The target is the bacterial Peptidase M6, possibly a single domain of it: MNFSNKKVVRTYASPHSKNAWGYIETIGWRKLGQLSTDGVTNMFIMLNAAKGSGKTVSGTIDASNQITLLYF

The starting nanobody, numbered sequentially along the chain: QVQLQESGGGLVQAGGSLRLSCAASGTLSRVLAMGWYRQAPGKEREFVATIFDDGVTDYADSVKGRFTISRDNAKNTVYLQMNSLKPEDTAVYYCAVTDIDESEGDEPTEYWGQGTQVTVSS

Backbone model:
């Protein structure tokens, strides 16, 4: 499923590998997709950059409820 | 384990008000968010509102200006004040709590109540 122009309300991470999450406005908490560690890191950087600059994000959530595509 | 106790549902006439409450107890570590979802018959569960531990809120467009979410962090209790109720607000309302669950690898974990019925008659 796709989403467009949603605010990033909060982000969360722990020291565990690939454990990074974003709370997307009206959608809720979504874990970043688990294909690769650097893929998780890239998307997490984008979430925080959008949140810090006040910009919205767009992307795709897969059948496992994870974010698999992200842009802003 | 985490237990959620919901209250405040019922039957009300259109234009009326209800206040829902949900108290969370048990083995809670860091309650990041508390909120409400609803499900009308034959429909998917939909987001209503969430409030974070620092007071930031998020509302569905369909309830903005009519519903107000609040929380008492000392009691781990979330409230939903529902004003100007419409027949379209008729649903089972579910409390949801997001806690950091160390046994699940420090992930935000959602816990759900059993739901409380809200019925708005015309």

All structures and binding effects here are computed by a model, not measured.

## Mutant 1: V56T and T109Y

The V56T/T109Y variant's predicted engagement with the target remains about steady. In the binder's CDR2, V56 only grazes target V9, and the similarly shaped threonine does the same. CDR3 position 109 has no lasting contact with either side chain. Binder D58 stops resting against target Y23, at little apparent cost. The starting design remains the incumbent.

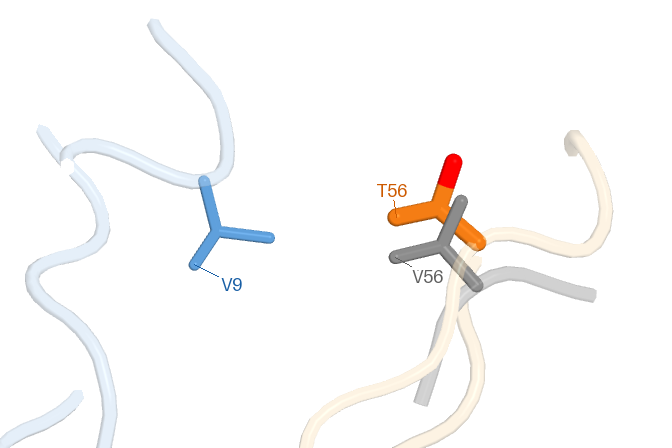
V56T beside target V9, with the old side chain gray, the new one orange and target residues blue. Each close-up shows one of several predicted models, with close polar atoms joined by dashes; the text counts only contacts that most of the models share.

## Mutant 2: V56D

Provided V56D is present on its own, the binder's hold is expected to loosen. The model can no longer place the nanobody with confidence, so there are no new contacts to inspect. A negative charge replaces a hydrophobic group near target V9, but losing such a faint contact hardly explains the result. The substitution is dropped.

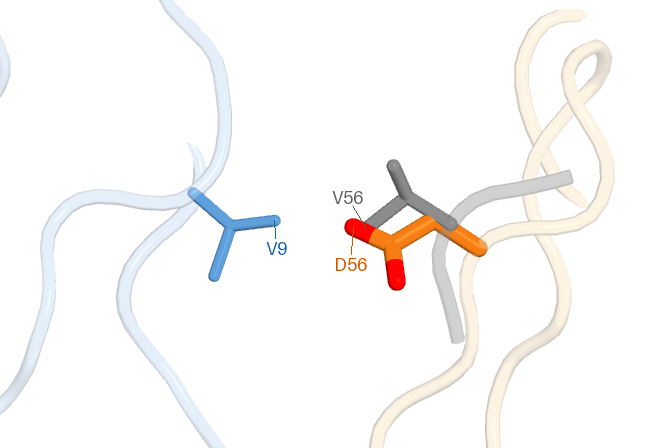
V56D with target V9.

## Mutant 3: F52T and D58T

The F52T/D58T variant is predicted to bind worse, and its pose is uncertain. Both CDR2 residues are well connected in the incumbent. F52 lies against target V9, R10, Y23 and W29, while D58 hydrogen-bonds to target Y23 and the backbone of T26. Threonine is probably too small to replace the ring and lacks aspartate's carboxylate, though either substitution could be responsible. Neither is kept.

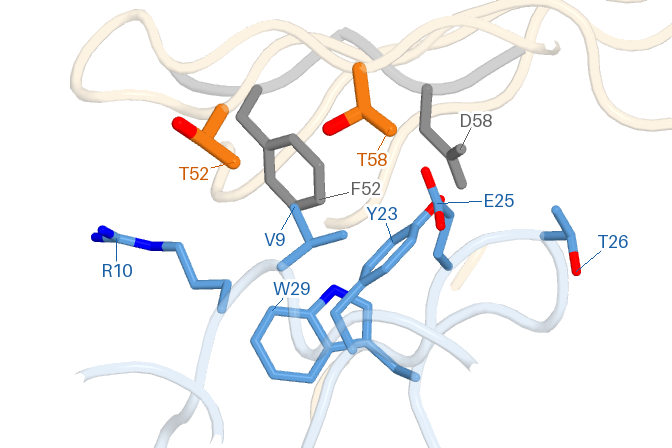
F52T and D58T among target V9, R10, Y23, E25, T26 and W29.

## Mutant 4: V56D and P108L

With V56D and P108L together, predicted engagement intensifies greatly. Binder D56 now forms a salt bridge with target R10. In CDR3, L108 meets the same target aromatics as the proline, Y12, W21 and W29, while binder E107 loses its packing against W21.

Since V56D alone fares worse, P108L makes the difference in this background. Leucine may fill the aromatic patch better, settling a pose in which D56 can reach the arginine. We don't see P108L alone, so the aspartate's share is unknown. Both substitutions enter the new incumbent.

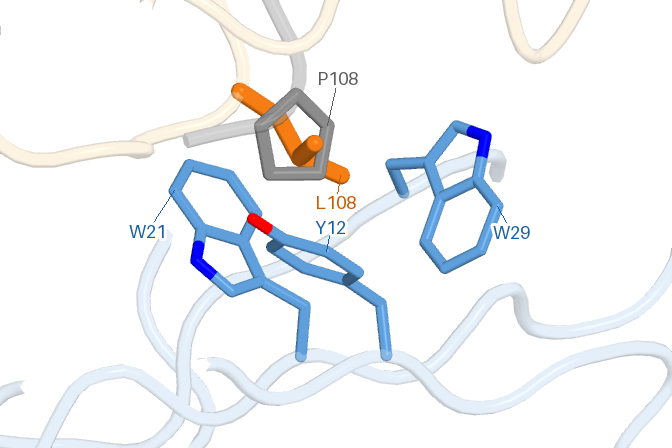
P108L with target Y12, W21 and W29.

## Mutant 5: F52Y and D56P

Add F52Y and D56P, and the modelled hold loosens sharply, leaving no reliable pose. Proline cannot make D56's salt bridge to target R10, and it restricts the CDR2 backbone. Tyrosine adds a hydroxyl where F52 sits against target V9, R10 and Y23. Either could upset the loop, and the incumbent stays.

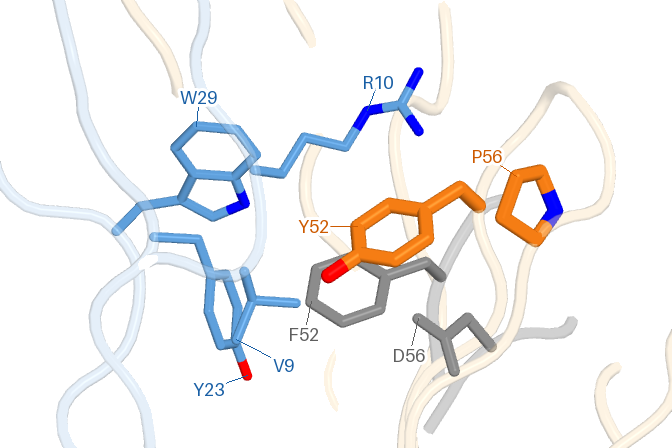
F52Y and D56P near target V9, R10, Y23 and W29.

## Mutant 6: G105R and E107T

The G105R/E107T variant binds worse in the prediction. In CDR3, G105 has a backbone hydrogen bond to target H16, whereas R105 leans on H16 and bonds through its backbone to target N19. Binder E107's salt bridge to target K31 disappears, with threonine only brushing N19, W21 and K31. Losing that charge pair is a plausible cost, but the arginine may contribute. Both are discarded.

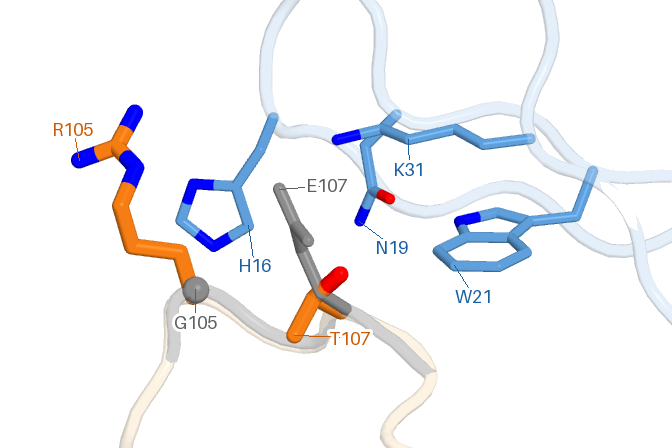
G105R and E107T with target H16, N19, W21 and K31.

## Mutant 7: T50L and D58Y

The T50L/D58Y variant's computed engagement fades. Both original CDR2 side chains hydrogen-bond to target Y23. L50 still touches that ring but cannot make the bond, and Y58 lies against target V9, giving up Y23, E25 and T26.

The interface rearranges: binder Y37 bonds to target Y23, binder T98 bonds to target W29, and binder F52 leaves Y23 and picks up W29. This apparently fails to make up for the original polar network, so the incumbent stands.

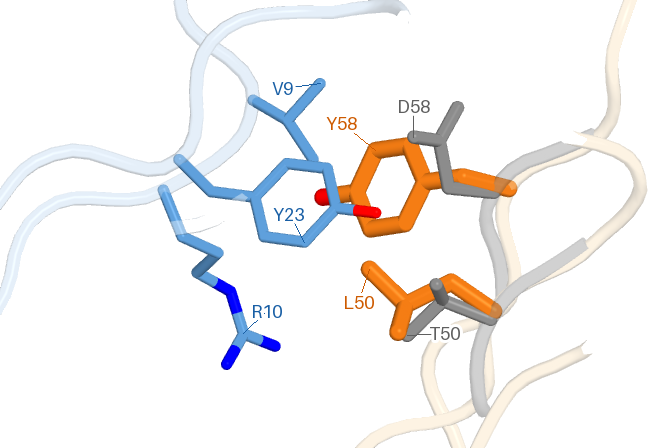
T50L and D58Y with target V9, R10 and Y23, the old binder laid onto the new pose.

## Mutant 8: F52Y and D106Y

Provided F52Y and D106Y are present, the hold is predicted to loosen greatly. Locally, little changes. Binder Y52 keeps target V9, R10 and Y23, and CDR3's Y106 keeps its backbone bonds to target Y12 and N19 and its contact with H16.

Elsewhere, binder G105 gains a backbone bond to target N19, but binder D58 loses its hydrogen bond to target Y23 and its packing with Y23 and E25. F52Y also appears in mutant 5, which makes it a suspect, although it is never tested alone. Neither substitution is kept.

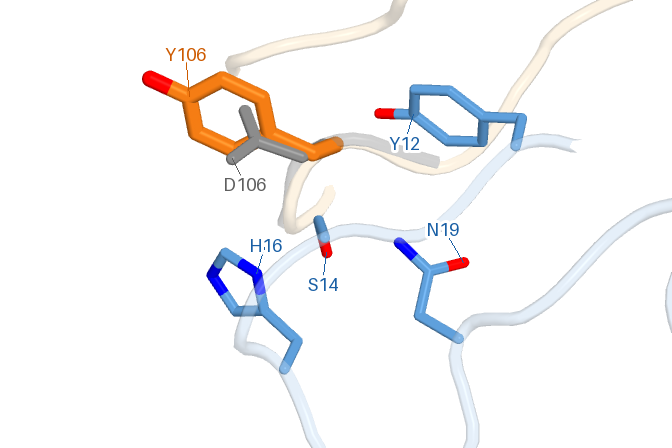
D106Y with target Y12, S14, H16 and N19.

## Mutant 9: A33I and G105R

The A33I/G105R variant probably binds worse, going by the model. In CDR1, A33 scarcely reaches target W29, while isoleucine presses against both Y23 and W29. Binder R105 keeps the backbone bond to target H16, adds one to N19 and rests against H16. Despite these gains, binder D58 loses its packing with target Y23 and E25. The extra bulk may displace CDR2, but we can't say which substitution does it. The incumbent is unchanged.

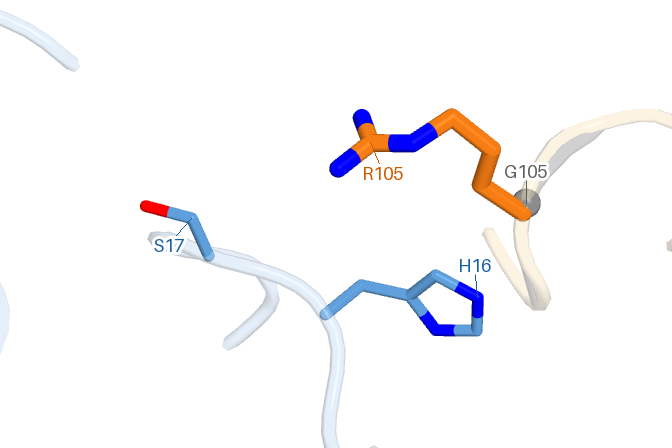
G105R beside target H16 and S17.

## Mutant 10: I100V

The I100V variant's engagement is expected to remain about steady. This CDR3 residue sits against target Y12, and valine, one carbon smaller, preserves the contact. Binder L32 also reaches target Y12, and binder G105 gains a backbone bond to target N19. Either branched hydrophobe seems adequate here, and the incumbent keeps isoleucine.

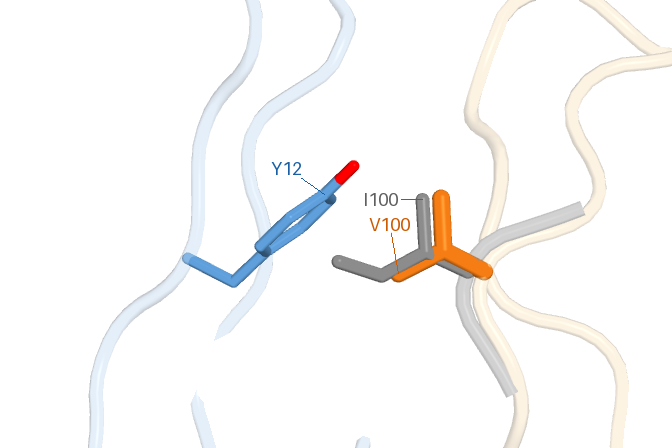
I100V with target Y12.

## Mutant 11: D54G

With D54G present, the predicted hold loosens. This CDR2 aspartate forms a salt bridge with target R10, which glycine can only skim. As a lone substitution, it suggests that the charge pair matters even with other acidic binder residues nearby, though glycine's flexibility could also hurt. D54 stays.

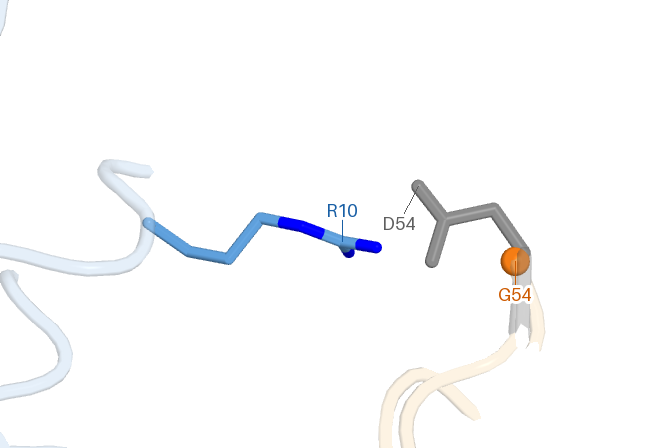
D54G with target R10.

## Mutant 12: Y59R

The Y59R variant is predicted to bind about equally well. CDR2 position 59 has only a marginal contact with target T26, as either tyrosine or arginine. Such a big change in chemistry with so little effect suggests a side chain outside the working interface. It is not carried forward.

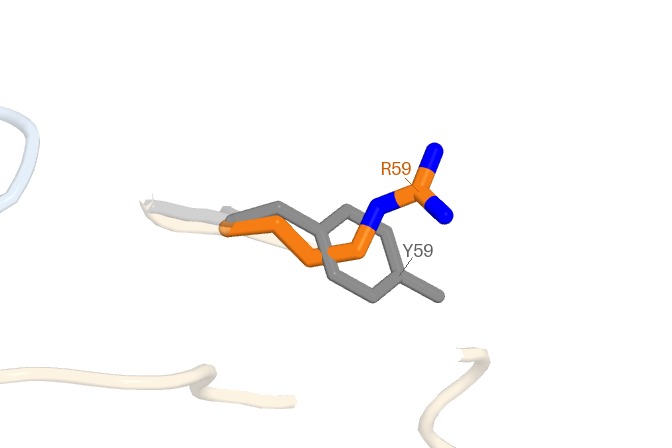
Y59R, with no target residue close enough to be drawn.

## Mutant 13: I100D and G105S

The I100D/G105S variant's modelled engagement fades drastically, and no trustworthy pose emerges. Aspartate puts a charge where CDR3's I100 meets the ring of target Y12, a much harsher change than valine. Serine removes glycine's backbone freedom where the binder bonds to target H16. Both are plausible causes, and both are dropped.

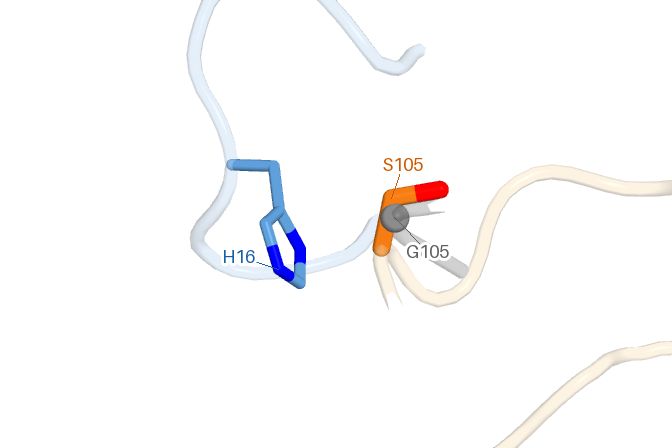
G105S beside target H16.

## Mutant 14: F52H

Provided F52H is present, the hold is expected to loosen. Histidine keeps target V9 and Y23 but loses R10. The salt bridges from binder D54 and D56 to target R10 also go, as does binder D58's hydrogen bond to target Y23, although binder E107 regains contact with target W21. A nonpolar side chain at 52 may help position the arginine for its acidic partners. The incumbent keeps F52.

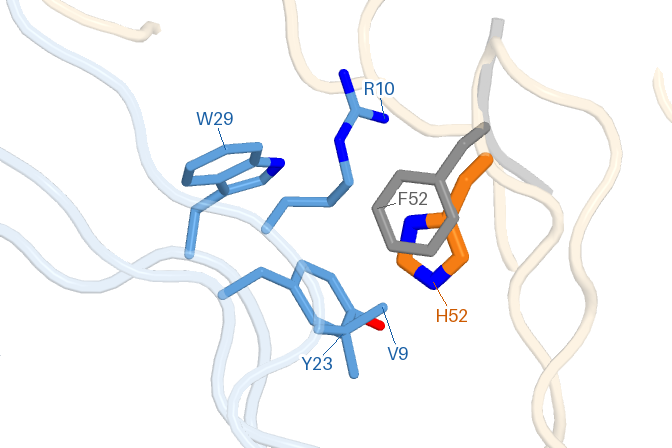
F52H among target V9, R10, Y23 and W29.

## Mutant 15: A33S

The A33S variant binds better, according to the prediction. Alanine hardly touches target W29, whereas serine hydrogen-bonds to it, presumably at the indole NH. Binder L32 gains contact with target Y12, and binder F52 with W29. A small hydroxyl seems to supply a polar partner without the bulk of the isoleucine in mutant 9. A33S joins the incumbent.

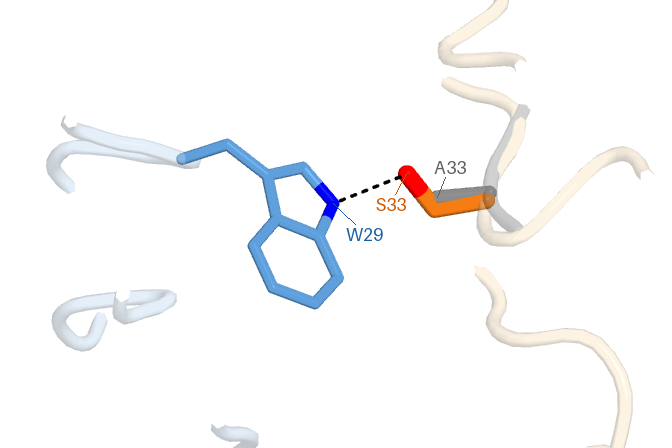
A33S with target W29.

## Mutant 16: F52L and Y59F

The F52L/Y59F variant's predicted engagement intensifies. Binder L52 gives up target V9 but keeps R10, Y23 and W29, and binder D54 now nestles against R10 in addition to its salt bridge. F59 remains as remote from target T26 as the tyrosine was. The contacts point toward leucine, which is nonpolar and more compact than phenylalanine, but the substitutions aren't tested separately. Both are carried forward.

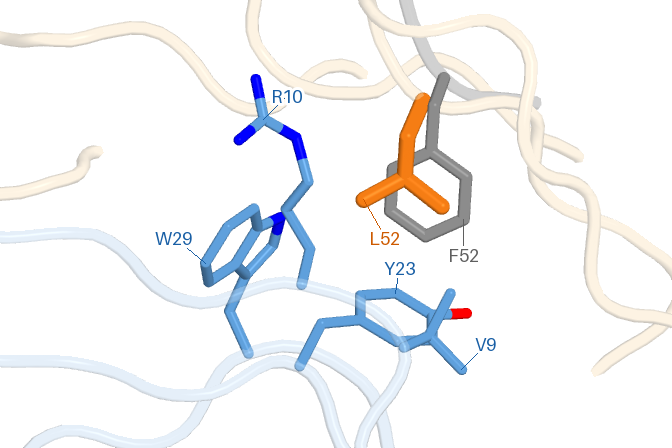
F52L among target V9, R10, Y23 and W29.

## The resulting design

Mutant 16 is the overall best, carrying A33S, F52L, V56D, Y59F and P108L. It has a confidently modelled interface and is predicted to bind far better than the start.

Its sequence: QVQLQESGGGLVQAGGSLRLSCAASGTLSRVLSMGWYRQAPGKEREFVATILDDGDTDFADSVKGRFTISRDNAKNTVYLQMNSLKPEDTAVYYCAVTDIDESEGDELTEYWGQGTQVTVSS

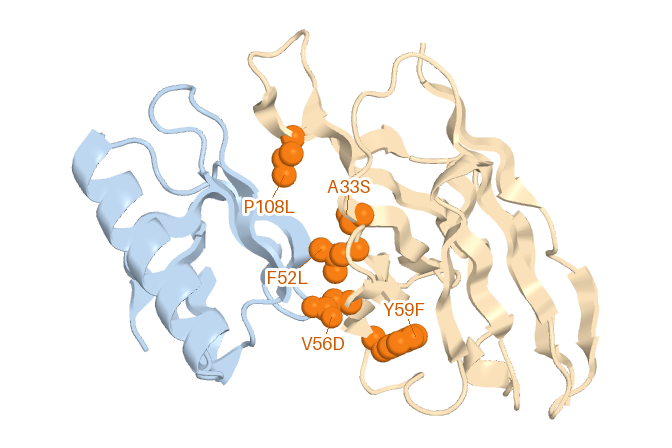
The final complex, with the target pale blue, the binder pale orange and side chains that differ from the start as orange spheres.

## What this target wants

The predictions favor aliphatic side chains against the target's exposed aromatics. Binder L108 covers target Y12, W21 and W29, with support from binder L32 and from isoleucine or valine at 100. At binder position 52, leucine or phenylalanine suits the surface formed by target R10, Y23 and W29.

Around that core, they favor small polar partners: binder S33 for target W29, and binder T50 and D58 for target Y23. Acidic residues suit the target's positive charges, with binder D53 and D54 pairing with R10 and binder E107 with K31. Binder D56 appears in improved designs only alongside L108, and its salt bridge is not among the final model's contacts. The binder's backbone at 105 and 106 bonds to target Y12, H16 and N19, and every mutant that alters either residue fares worse, though always with a second substitution.

The predictions argue against histidine at binder position 52 and glycine at 54. More tentatively, since the evidence comes from paired substitutions, avoid other polar residues at 52, bulk at 33, charge at 100, proline at 56, and losing the polar groups at 50, 58 or 107. Binder positions 59 and 109 appear tolerant, with little contact to offer.